# Side-chain replacements in a minibinder against ribosomal protein bS6

The target, bacterial small ribosomal subunit protein bS6: MIRKYEACILIDPGLDHSELEEEINNILEILKSSGTNVVHHELWGRRTLMYPIKKKNEGYYYLFHFETTPDTLKKINDGLKHREKVLRTLILNIKEFPEFTKNGESESQ

The starting minibinder, 73 residues long: DDEEEARNWIEAILFVLEAAGEGGRFSASQLENARLYAERAEEILREGPISEELRPLLEKALRQLKEVIRKNQ

A model of the two together, with the target as the first chain:
């Protein structure tokens, strides 16, 4: 069955703006090529980490909302693990998308 | 796995707190997400199951999250 997911993705702070855009497009390709319906994605900002990850003290915080099946989710996780510039991935099964996702709007940081 | 779920929600709370940064400022979308995370954490703490090991960690994360939410209202 189709389920709703939220992915909280931390991206390498060393990327410039064009490299970051490219990496976001790579992540979107992984999601979309798996037949996933991507509802929303948004940059939450570049922030100092509470603890280092892969010797990095900062990261770009990105949020993705999407719908897919649990089987497809495993493929998505595997694809994201192969991205060198993706420092951390946390995927949550959620009951409802937030109101900002339902309206298709993103918020400026 | 209920224990894995509790761990995931602890990590989610930490993620949104890191996004707010040192200033503790949420954008509108971050604040909405933070409130949803708090509601889910409260549900887990109220209804379980959650291990004796994870309960205090989730309670601490939730307290921190609620404080930042309060400052952003």
């Amino acid at each position: 069955m189709i389920r709703k997911y939220e992915a909280c993705i931390l991206i390498d702070p060393g990327l410039d703006h064009s490299e970051l855009e490219e990496e976001i497009n790579n992540i979107l390709e992984i999601l979309k090529s798996s037949g996933t319906n991507v509802v929303h994605h948004e940059l939450w900002g570049r922030r100092t980490l509470m603890y280092p990850i892969k010797k990095k003290n900062e990261g770009y915080y990105y949020l993705f909302h999407f719908e897919t099946t649990p089987d497809t989710l495993k493929k998505i996780n595997d694809g994201l693990k192969h991205r060198e510039k993706v420092l951390r991935t946390l995927i949550l099964n959620i009951k409802e998308f937030p109101e900002f996702t339902k309206n298709g709007e993103s918020e400026s940081q | 796995d209920d224990e894995e779920e509790a761990r995931n929600w602890i990590e989610a709370i930490l993620f949104v707190l890191e996004a707010a940064g040192e200033g503790g400022r949420f954008s509108a979308s971050q604040l909405e997400n933070a409130r949803l995370y708090a509601e889910r954490a409260e549900e887990i703490l109220r209804e379980g199951p959650i291990s004796e090991e994870l309960r205090p960690l989730l309670e601490k994360a939730l307290r921190q999250l609620k404080e930042v939410i309060r400052k952003n209202q």

The site lies mostly on the target's β-strands, where W44, Y61, L90 and L92 offer aromatic and aliphatic surface among the charged E6, E42, R47 and R88. Binder helix 1 lies across these strands, while helix 2 also reaches target P98, E99 and F100. All structures and outcomes here are computed rather than measured. Each mutant is built from and compared with the best design so far, called the reference.

Mutant 1. N8Y is predicted to be severely damaging. In helix 1, N8 rests against target L90, but with tyrosine there the binder cannot be placed reliably. The ring may be too large for the space.

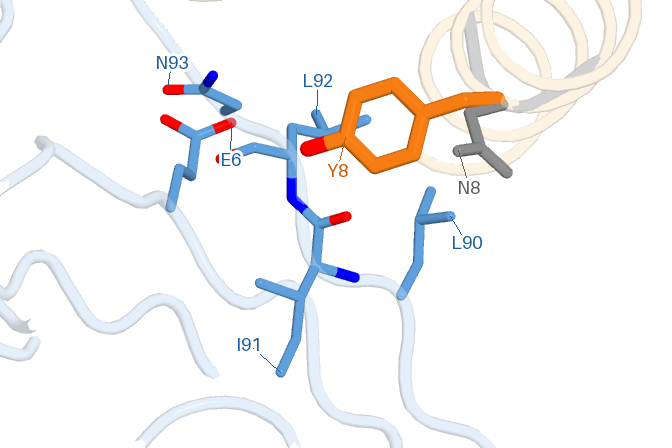
N8Y overlaid on the reference pose near target L90 and L92, with the old side chain gray, the new one orange and target residues blue. The close-ups each come from a single predicted structure, whose polar contacts are dashed; the text follows the consensus of the predictions, so the two can differ.

Mutant 2. A28N is predicted to be neutral, and is not kept. Neither side chain at this helix 2 position makes a lasting contact with the target, which probably explains the indifference.

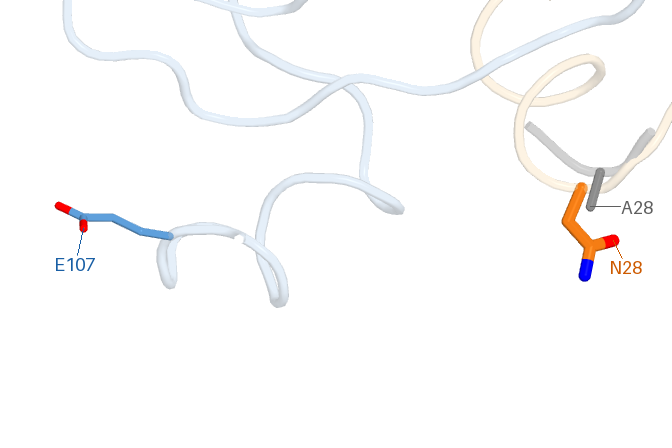
A28N, with target E107.

Mutant 3. A12V underperforms in silico. The methyl group of A12, in helix 1, sits against target L92, and valine leaves the binding mode uncertain. A branched side chain may hold the helix away from the strand.

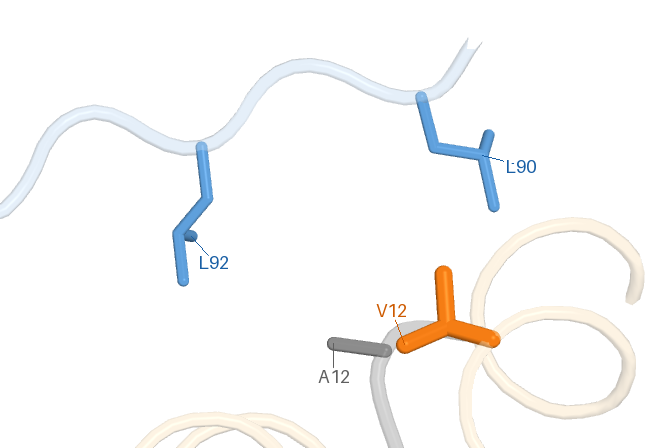
A12V beside target L90 and L92.

Mutant 4. With E11L, L17Y and A19V together in helix 1, the design is predicted to bind more weakly. L11 only grazes target L90, where glutamate fitted closely, and Y17 loses leucine's faint contact with target M50. V19 retains target W44 and the backbone hydrogen bond to R47, but leans on R47 instead of Y61. Binder E32 and N33 also lose target F100. No single replacement can be blamed.

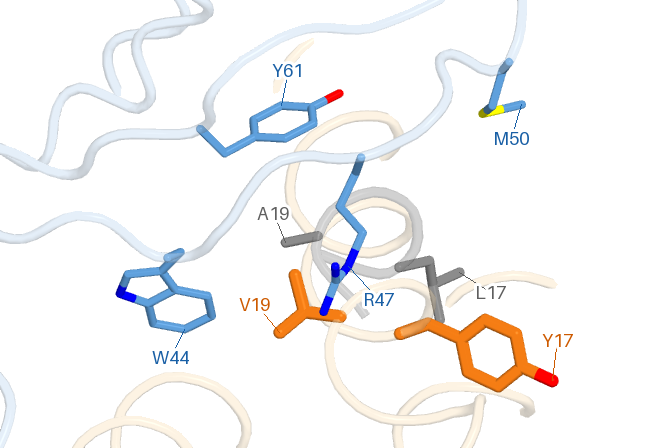
A19V and L17Y, with target W44, R47, M50 and Y61.

Mutant 5. The combination of V16I, A19I and Y37I is predicted to be strongly deleterious. In the reference, V16 and A19 meet target W44, while Y37 in helix 2 hydrogen-bonds to target E6 and contacts L92. The mutant yields no trustworthy complex. Crowding around W44 and removal of the tyrosine are both plausible causes.

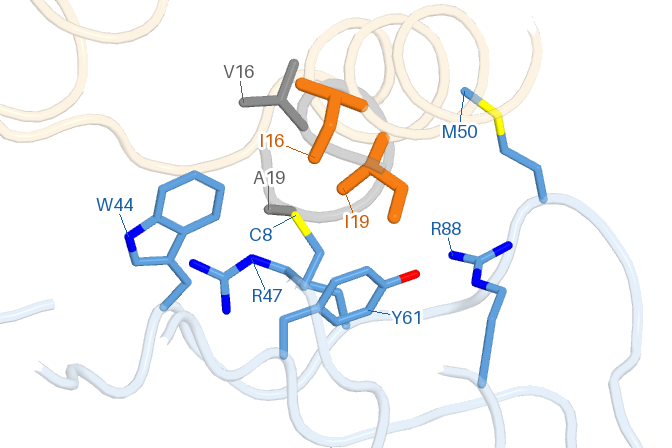
A19I and V16I overlaid on the reference pose, near target W44, R47 and Y61.

Mutant 6. A12R is predicted to be damaging. Alanine's contact with target L92 gives way to an uncertain docking. Since hydrophobic valine and charged arginine both fall short, size is the likely constraint here.

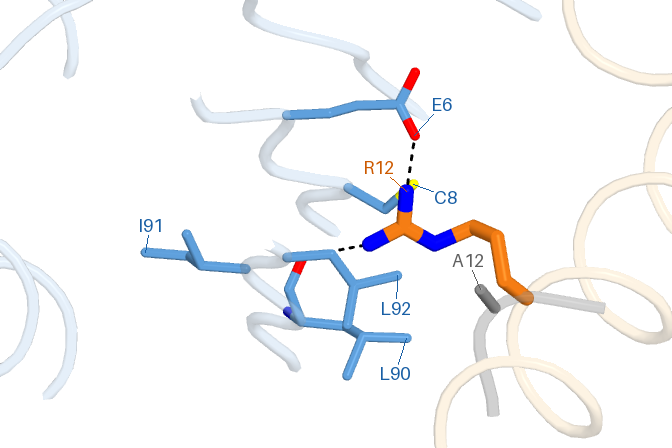
A12R, with target E6, C8, L90 and L92.

Mutant 7. Together, E11N, L14I and L17F underperform badly in silico. On helix 1, E11 lies against target L90, and both leucines brush target M50. The mutant has no dependable placement, so its contacts cannot show which replacement matters.

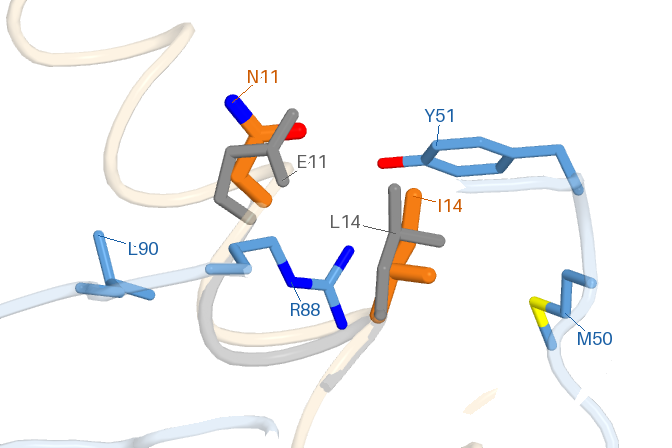
E11N and L14I overlaid on the reference pose, near target M50, Y51, R88 and L90.

Mutant 8. E18G is predicted to bind much more tightly, and becomes the reference. Glutamate at this helix 1 position looks useful: it contacts target M50, hydrogen-bonds to Y61 and forms a salt bridge with R88. Glycine merely skims target R47, T48, M50 and Y61. Elsewhere, however, binder E11 takes up a salt bridge to R88, F15 reaches target L10, and S29 hydrogen-bonds to target W44. Removing the side chain may let the whole binder settle better.

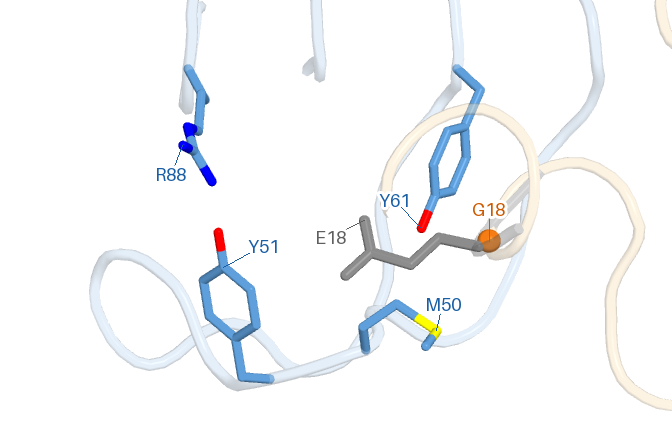
E18G, with target M50, Y51, Y61 and R88.

Mutant 9. G18F is predicted to be highly deleterious. The ring lies against target L49, M50 and Y61, replacing glycine's light contacts, but binder E32 and N33 lose their packing with target F100. Local bulk may shift the binder at the expense of helix 2.

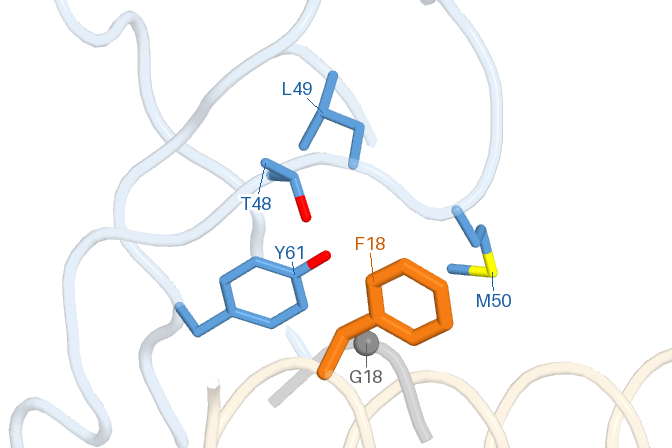
G18F beside target T48, L49, M50 and Y61.

Mutant 10. G21M underperforms by a wide margin in silico. G21, in the loop after helix 1, lightly touches target R47, whereas methionine finds no stable partner. Binder E22 gains a hydrogen bond to target T48, but those from E11 to target Y51 and from S29 to target W44 disappear, as does F15's contact with target I9.

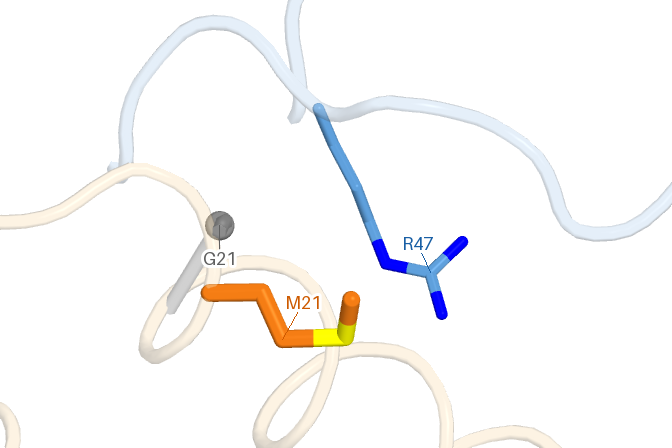
G21M, with target R47.

Mutant 11. W9S is predicted to be tolerated, with no clear change, and the reference stays. In helix 1, tryptophan rests on target L92. Serine has no consistent contact, and binder F15 loses target I9. The large indole ring apparently brings little net benefit.

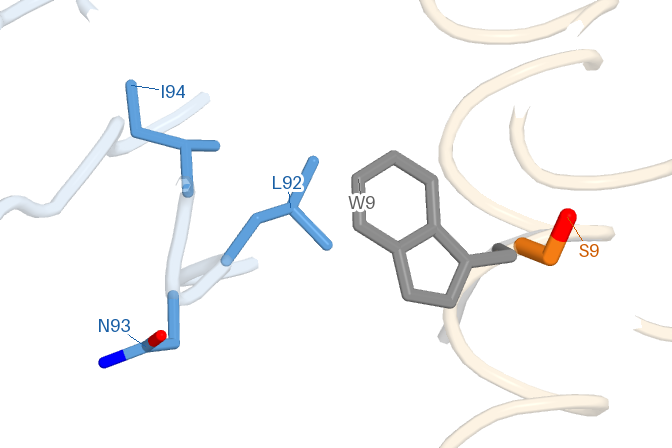
W9S, with target L92, N93 and I94.

Mutant 12. With G21K, the design is predicted to bind far more weakly. Lysine loses glycine's slight contact with target R47. Binder W9 gains target I94 and E22 gains R47, but F15 parts from target I9, L10 and W44. Both methionine and lysine disturb F15, suggesting that the loop needs a backbone shape that glycine adopts more easily.

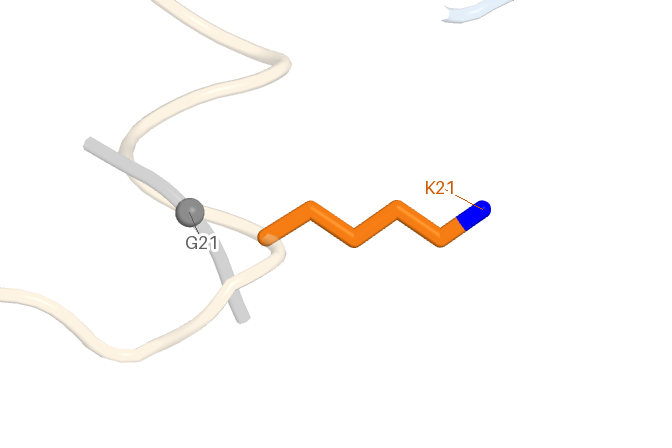
G21K, with the reference binder overlaid on the mutant's pose and no target residue near enough to draw.

Mutant 13. F15E is predicted to be very damaging. From helix 1, F15 nestles among target C8, I9, L10, W44 and Y61, and with glutamate no reliable arrangement emerges. Losing the ring and putting a charge into this largely nonpolar patch are probably both costly.

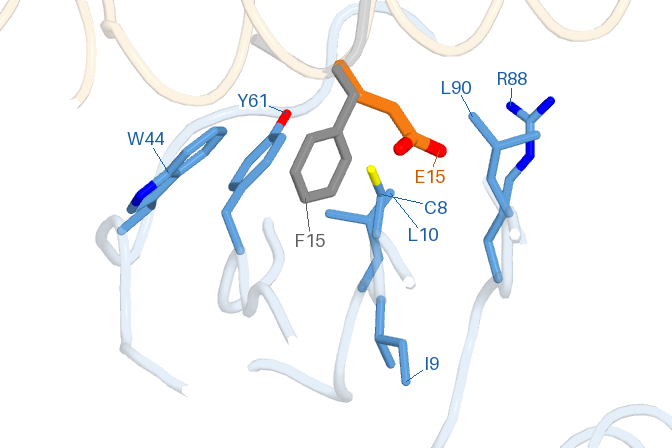
F15E overlaid on the reference pose, among target C8, I9, L10, W44 and Y61.

Mutant 14. W9Y greatly outperforms the reference in silico and is carried forward. Tyrosine keeps the contact with target L92, which binder N8 now shares. Binder A20 gains a backbone hydrogen bond to target R47, although E11 loses its bond to target Y51. Tyrosine may seat the helix better than bulky tryptophan while preserving packing that serine lacks.

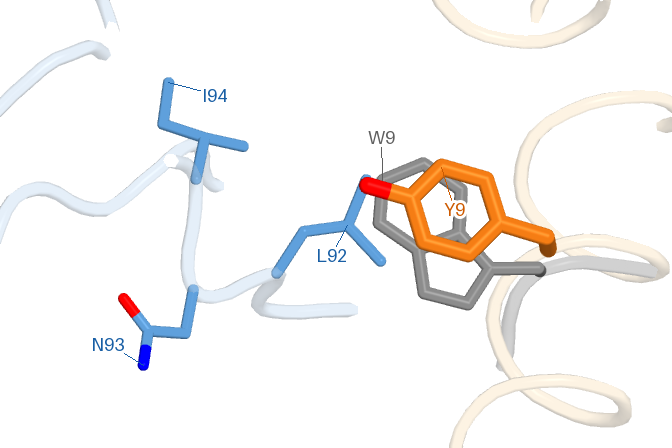
W9Y, with target L92, N93 and I94.

Mutant 15. G18L is predicted to bind much more weakly. Glycine sits just within reach of target R47 and Y61, while leucine leaves the complex ill-defined. Glutamate, phenylalanine and leucine all trail glycine, consistent with a shortage of room.

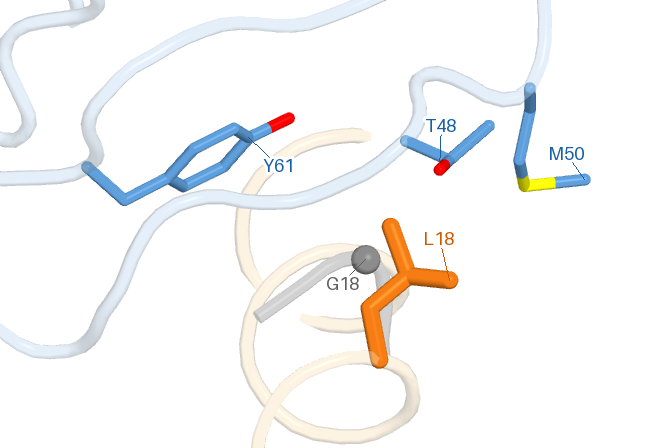
G18L overlaid on the reference pose, near target T48, M50 and Y61.

Mutant 16. L14E, A19S and N33T are jointly predicted to be beneficial, and all are kept. Where L14 had no persistent contact, E14 lies against target Y51, hydrogen-bonds to it and pairs with the positive charge of R88. S19 preserves alanine's contacts with target W44, Y61 and R47. In helix 2, T33 keeps W44 but gives up target F100 and the hydrogen bond to E6, and binder Q30 loses its bond to the W44 backbone. The new glutamate contacts may outweigh these losses, but no mutant isolates them.

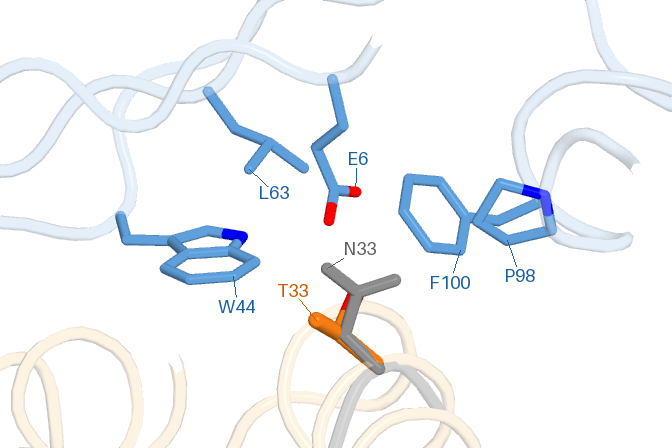
N33T, with target E6, W44, L63, P98 and F100.

The best design overall is mutant 16, which carries W9Y, L14E, E18G, A19S and N33T and is predicted to bind far more tightly than the start.

Its sequence: DDEEEARNYIEAIEFVLGSAGEGGRFSASQLETARLYAERAEEILREGPISEELRPLLEKALRQLKEVIRKNQ

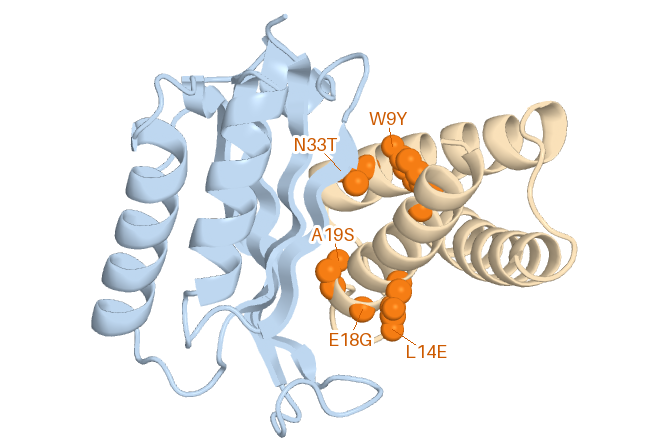
The final complex, with the target pale blue, the binder pale orange and side chains that differ from the start as orange spheres.

For bS6, the predictions favor a nonpolar center on helix 1, with an aromatic F15 against target C8, I9, W44 and Y61, and V16 beside W44. They favor small residues where the fit appears close or the chain turns: alanine at binder position 12 and glycine at 18 and 21. Along target L90 and L92, asparagine is preferred to tyrosine at position 8, and tyrosine to tryptophan or serine at 9.

Around this center, the favored design places polar partners, though their individual contributions are untested. Binder E14 meets target Y51 and R88, the backbone at 19 and 20 bonds to target R47, and helix 2 residues S29, E32 and Y37 hydrogen-bond to target E42, the E99–F100 backbone and E6, respectively. The predictions argue against a negative charge at binder position 15 and added bulk at 8, 12, 18 or 21, even when a larger side chain makes new contacts of its own.